# Reviewing a minibinder for an alphaproteobacterial transketolase

The binder covers a patch of transketolase from Alphaproteobacteria made up of an exposed β-strand, the loops at its ends and the helices on either side. The design is a 65-residue minibinder whose first strand pairs with that target strand.

Target sequence: MIAYTGAVAPEAINAVGMMAEDRRDVGLLAITSADRLNAGWTAAQRARDRGAMHARSHIERLFDDVPDNCSLITVLDGHPATLAWLGAVKGNTIRTLGVEHFGQTGTIADLYAHYGIDTQSILRAAETISTGGKIRYIKAG

Starting design: NKLYQMILDYDGKKYIFKKTGPLSKESVKKIIKEFFKEADEIIKKGDPDSPVAKAFGKVNKYLNQ

Predicted complex (target, then binder):
Amino acid sequence: MIAYTGAVAPEAINAVGMMAEDRRDVGLLAITSADRLNAGWTAAQRARDRGAMHARSHIERLFDDVPDNCSLITVLDGHPATLAWLGAVKGNTIRTLGVEHFGQTGTIADLYAHYGIDTQSILRAAETISTGGKIRYIKAG
Amino acid sequence: NKLYQMILDYDGKKYIFKKTGPLSKESVKKIIKEFFKEADEIIKKGDPDSPVAKAFGKVNKYLNQ
């Protein structure tokens, strides 16, 4: 599944289209409120710690429709930590793409390629996560 | 046929878009356009002047170019 927020929607959409050309299963998650989702997740954990054992966050309810064995690729035009916690919600394998530093100039396409959040970077991440599934040694040929 | 799925997180709610269709480039593009058109309608009913509504308007413009 590709999860995105913000201005990278065209890159995520193009990646979904290209994966379908290669006959790959892929879902799309459009997130509009990443900070609110994370705050809710933290608050639900605290509520359960205080005895409200049935407390569930919005993101936990969202993930009822995400398969348990689904690999996640997250992409945004901000720090990858913004969505990286999604892998902890129900234990999905995750690859995070984002911007860890800034100050670079250029066209939007050049910046996205530089930061590794363009369509090709998403496709490379999808290939890596599907062949590795888990952390693995690189096979000698 | 394949099942295509998109999940939208908007205003504390979950919206699920599903459609079955052939696994082809044209089918995927059409289905994605339909999903984002439906999402845009939902967001415009909520707050059409929000940054989220503007962002989804740009996505729909991109998809219809």

The binder's first strand runs along target L28 to T32, and its helices reach target P10 to E21 and T32. Replacements are always in the binder. All structures and changes in binding described here are computed, not measured.

## Round 1: I7V and D11P

Checked in silico, I7V with D11P looks like a major downgrade, with no reliable binding mode. In the starting design, binder I7 lies against target L29 and D65, and loop residue D11 forms a salt bridge with target R36. Valine shortens one side chain and proline removes the other's charge, so either could be responsible.

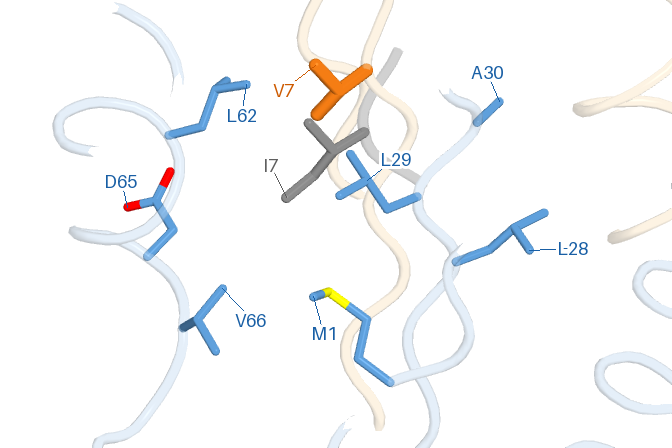
I7V near target L28, L29, A30 and D65, with the old side chain gray, the new one orange and target residues blue. Each close-up shows one of several predicted models, with close polar atoms joined by dashes; the text goes by what most predictions agree on, which may be fewer bonds.

## Round 2: G12L

If G12L is tested, it should come out far behind the running best. Binder G12, in the loop after the first strand, only grazes target R36 and H58, and the leucine variant cannot be placed with confidence. This loop, as it sits here, may not accommodate a large side chain.

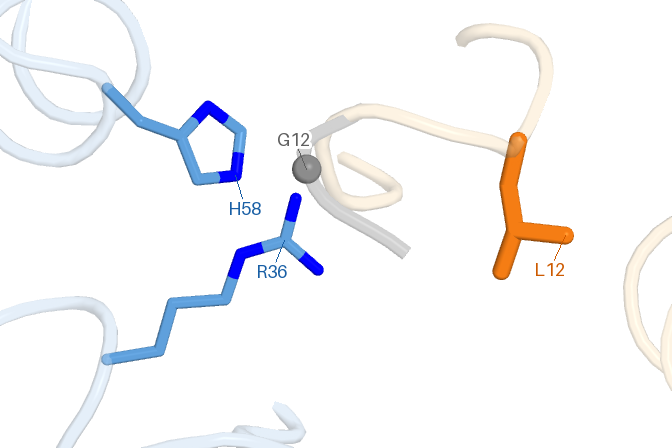
G12L laid onto the earlier design's pose, beside target R36 and H58.

## Round 3: M6F and D9E

Predicted binding for M6F with D9E is a gain over the running best, and both carry forward. Binder M6 touches only target L28, whereas phenylalanine also covers V16 and G27. Further along the strand, the longer E9 keeps the backbone pairing and gives up a hydrogen bond to target H58 for new ones to T32 and S33. Binder D11 also gains a backbone bond to target S33. Broader nonpolar cover and better polar reach may both contribute.

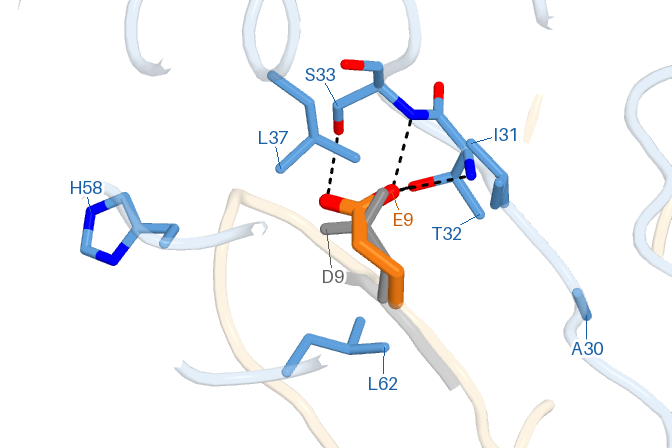
D9E among target T32, S33, L37, H58 and L62.

## Round 4: F6Y, E9Y and F36I

The combination of F6Y, E9Y and F36I computes as a severe downgrade and yields no trustworthy complex. It adds a hydroxyl to the ring by target V16, removes the carboxylate by target T32 and S33, and takes away the binder's first-helix ring from target Y4, I13 and L28. Their effects cannot be separated.

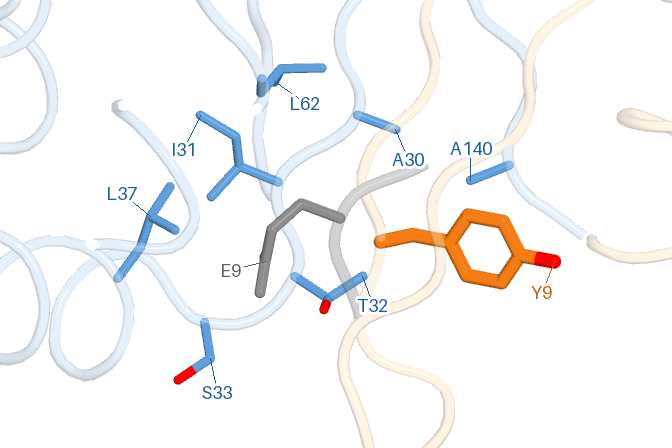
E9Y near target T32, S33, L37 and L62.

## Round 5: Q5F and L23A

Q5F with L23A should come out ahead of the running best, and both are kept. Binder F5 retains the backbone pairing with target L28 and rests against D65, where glutamine made a hydrogen bond to the backbone. In a binder loop, A23 keeps the contact with target R23 but loses A20. The ring's broader surface may outweigh these losses, though neither replacement is tried alone.

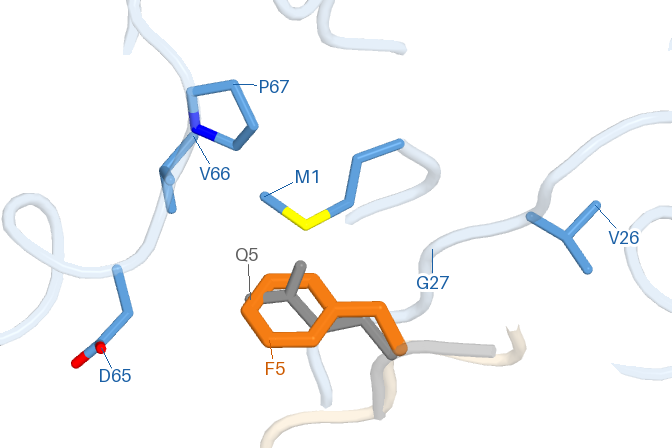
Q5F near target M1, V26, D65 and P67.

## Round 6: G12L

For G12L on the updated design, the prediction is a gain, and the leucine is retained. It preserves glycine's backbone hydrogen bond to target H58 and adds side-chain contact with R36, L37 and H58. The same replacement fares badly in round 2, when that bond and the one from binder D11 to target S33 are absent. The intervening changes may have seated the loop so that leucine fits.

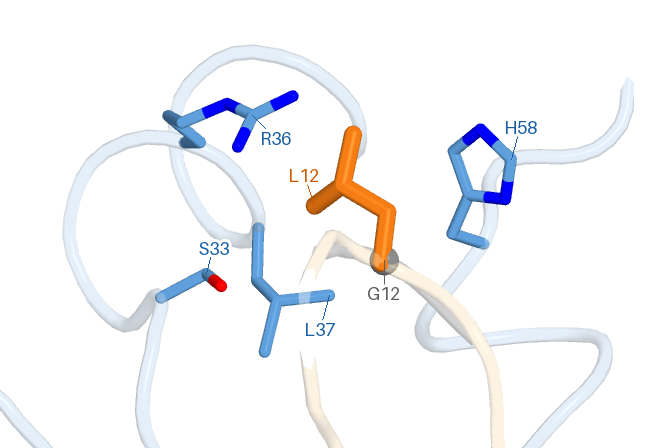
G12L beside target S33, R36, L37 and H58.

## Round 7: F6Q and I7S

In silico, F6Q with I7S looks like a steep downgrade, leaving no credible pose. Binder F6 covers target V16, G27 and L28, while I7 meets L29 and L62. Polar replacements probably strip nonpolar packing from both faces of the paired strands.

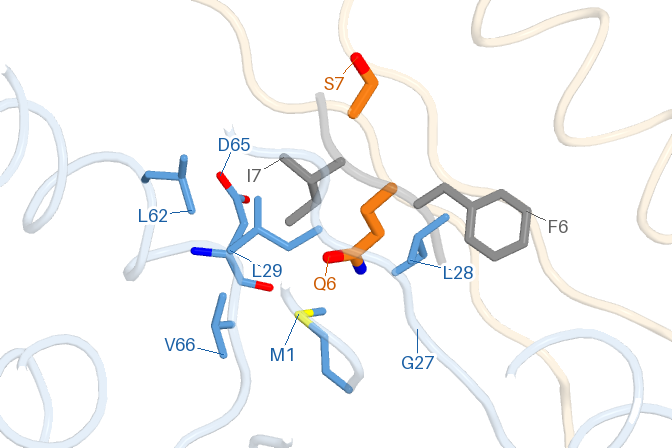
F6Q and I7S laid onto the earlier design's pose, near target G27, L28, L29 and L62.

## Round 8: Y4F and D11L

Y4F with D11L is expected to land far behind the running best, and its placement is uncertain. Binder Y4, against target A20 and V26, loses only a hydroxyl. Leucine at binder position 11 cannot form the salt bridge to target R36, which makes it the likelier cause.

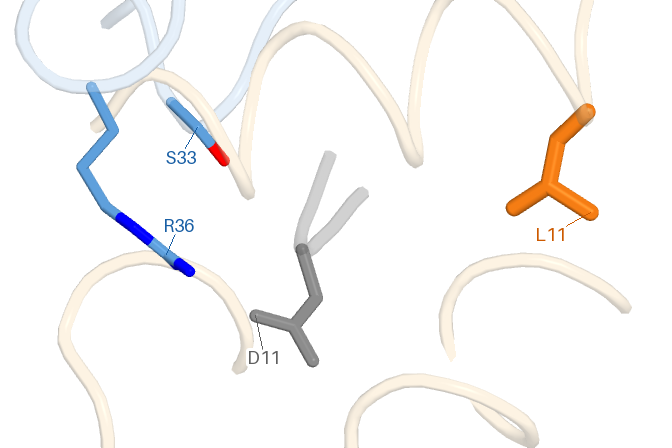
D11L laid onto the earlier design's pose, beside target S33 and R36.

## Round 9: K2R

Modelled binding for K2R is on a par with the running best, so lysine stays. Both side chains, near the start of the binder's first strand, touch target R23 and R24. Arginine shifts a hydrogen bond from the backbone of target R24 to that of A20, apparently an even trade.

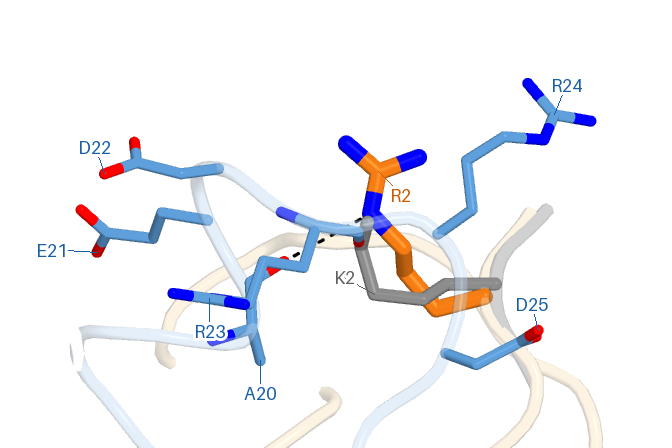
K2R beside target A20, R23 and R24.

## Round 10: F36V

Checked computationally, F36V looks like a large downgrade. Binder F36 spans target Y4, I13 and L28, but valine scarcely reaches I13. Binder F56 and L63 also lose contact with target T32 and I13, respectively, suggesting that the ring helps seat the binder's second helix too.

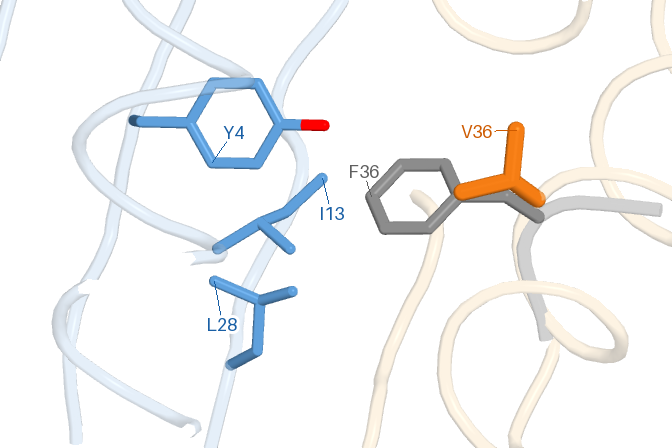
F36V near target Y4, I13 and L28.

## Round 11: L8I and Y62D

L8I with Y62D should finish well behind the running best. On the binder strand, I8 makes firmer contact with target A30 than leucine does. On the second helix, D62 loses tyrosine's contact with target P10 and its hydrogen bond to N14, and binder F36 and F56 also shed contacts. Losing the tyrosine is the more plausible cause, though it is not isolated.

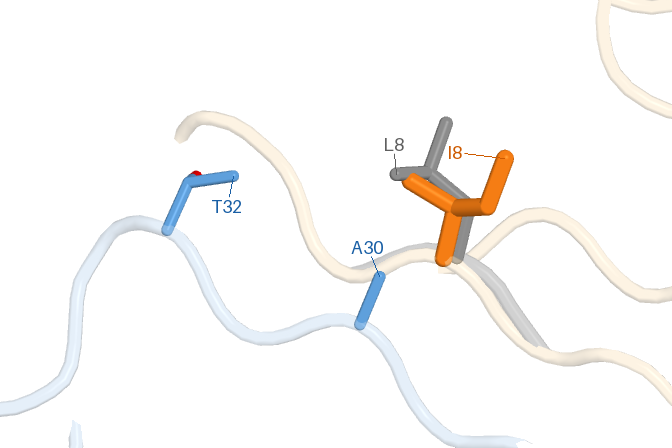
L8I beside target A30 and T32.

## Round 12: F36Y and V52A

The predicted result for F36Y with V52A is parity, and neither is adopted. Binder Y36 still covers target I13 and L28 and now hydrogen-bonds to target Y4, while A52 in the second helix still touches target T32. Unlike valine, tyrosine preserves the ring at 36, which probably explains the tolerance.

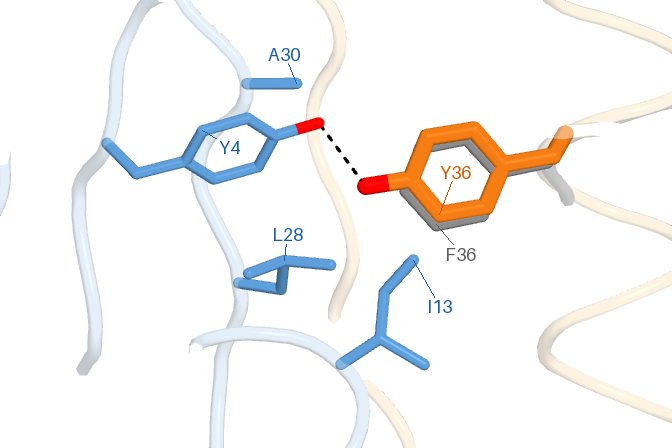
F36Y near target Y4, I13, L28 and A30.

## Round 13: K2R, V28I and D49N

Together, K2R, V28I and D49N look like an upgrade in silico, and all carry forward. Binder R2 hydrogen-bonds to the backbone of target A20, E21 and R23. In the first helix, I28 adds target E21 to valine's contacts with G17 and A20, and binder L3 gains backbone pairing with target V26. Binder loop position 49 makes no lasting target contact before or after. Since K2R alone is neutral, the gain presumably needs at least one of its partners.

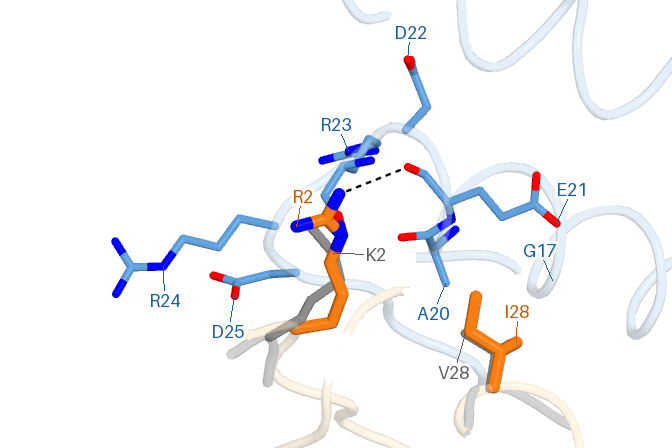
K2R and V28I near target G17, A20, E21 and R23.

## Round 14: D11T

If tested, D11T should fall far behind the running best, as no dependable complex emerges. Binder D11 bonds to target S33 through its backbone and to R36 through its charge. Threonine is polar but neutral, so this result, alongside the proline and leucine variants, points to the salt bridge as an anchor.

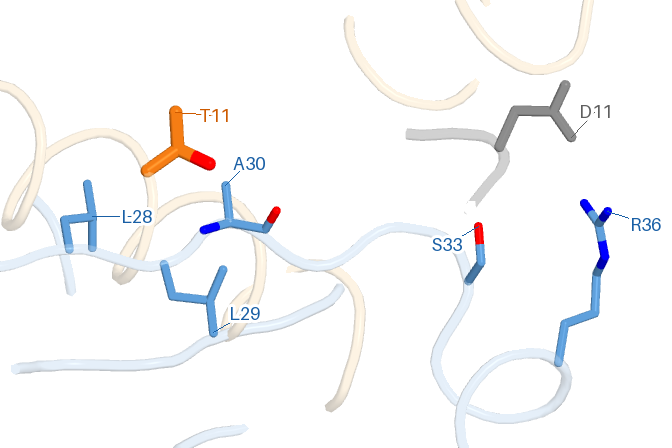
D11T laid onto the earlier design's pose, near target S33 and R36.

## Round 15: L8Y and E9K

Computed binding for L8Y with E9K shows a heavy loss, without a convincing pose. Tyrosine adds bulk where binder L8 just brushes target A30 and T32. Lysine reverses the charge at 9 and cannot accept hydrogen bonds from target T32 and S33 as glutamate can. Either could upset this end of the strand.

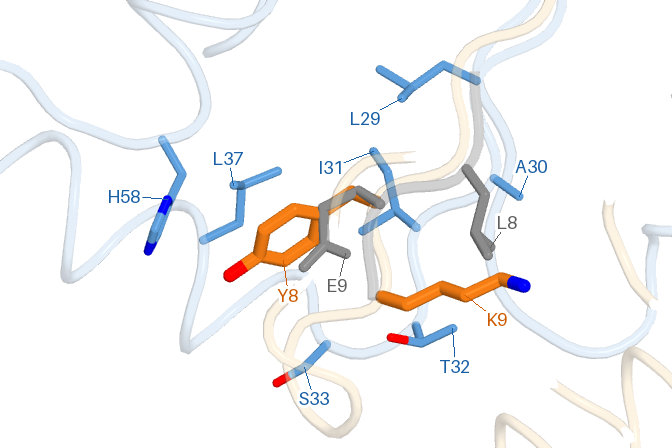
E9K and L8Y near target A30, T32, S33 and L37.

## Round 16: L12Y

L12Y is modelled as a downgrade and is dropped. Tyrosine keeps leucine's contacts with target R36, L37 and H58, but binder D11 loses its backbone bond to target S33, and binder F5 leaves target M1. The larger ring may nudge the loop out of position.

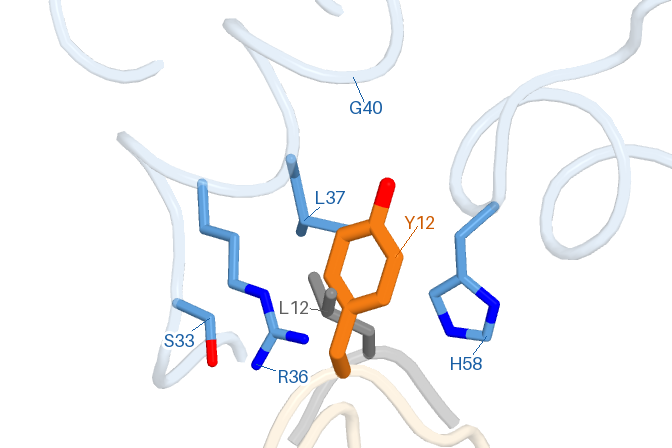
L12Y among target S33, R36, L37 and H58.

## Round 17: F6Y and K25E

F6Y with K25E is expected to trail the running best by a wide margin, with no settled binding mode. The added hydroxyl may suit the nonpolar site at target V16, V26, G27 and L28 poorly. In the first helix, E25 puts an acid where lysine meets target E21, inviting repulsion. Neither effect is isolated.

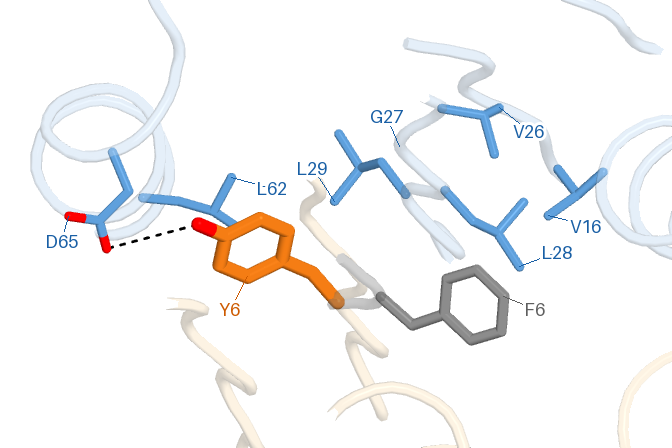
F6Y near target V16, V26, G27 and L28.

## Round 18: F6M and L12G

For F6M with L12G, the prediction is a large loss relative to the running best. Binder M6 reaches only target L28, and G12 keeps only its backbone bond to target H58. Binder R2 shifts toward target D25, and L3 loses its pairing with target V26. Removing side-chain cover at both sites probably loosens the strand.

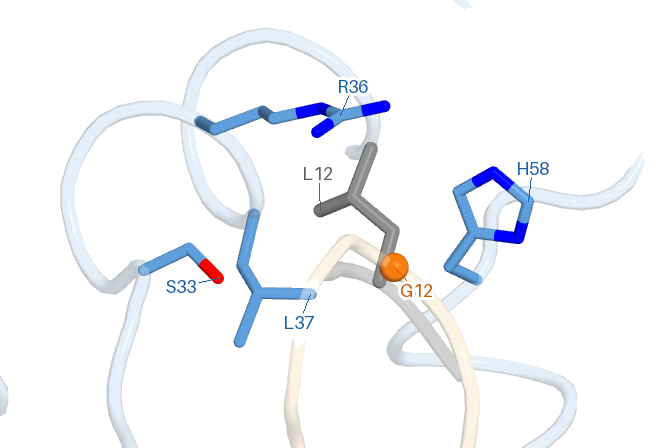
L12G beside target S33, R36, L37 and H58.

## The final design

The overall best is the round 13 design, which carries K2R, Q5F, M6F, D9E, G12L, L23A, V28I and D49N. It is predicted to bind far better than the start, with a confidently modelled interface.

Final sequence: NRLYFFILEYDLKKYIFKKTGPASKESIKKIIKEFFKEADEIIKKGDPNSPVAKAFGKVNKYLNQ

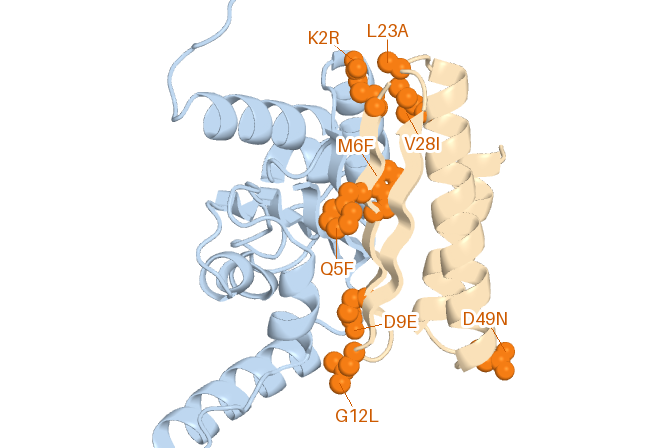
The whole final complex, with the target pale blue, the binder pale orange and side chains that differ from the start as orange spheres.

## What this target wants from a binder

The predictions favor a strand paired along target R24 to T32, with nonpolar side chains at binder positions 5 to 7: phenylalanine at 5 and 6 and isoleucine at 7. At its far end they favor glutamate at 9 for target T32 and S33, and aspartate at 11 for target R36. Leucine at 12 suits target L37 and H58, but its benefit depends on the rest of the design.

In the binder helices, they favor an aromatic ring at 36 over target I13 and L28. Tyrosine at 62, by target P10 and N14, and lysine at 25, by target E21, also seem worth keeping.

The clearest things to avoid are a neutral residue at 11, a small one at 36 and a ring as large as tyrosine at 12. Polar replacements at 6 or 7 and tyrosine or lysine at 9 also look unfavorable, though that evidence comes only from combined replacements.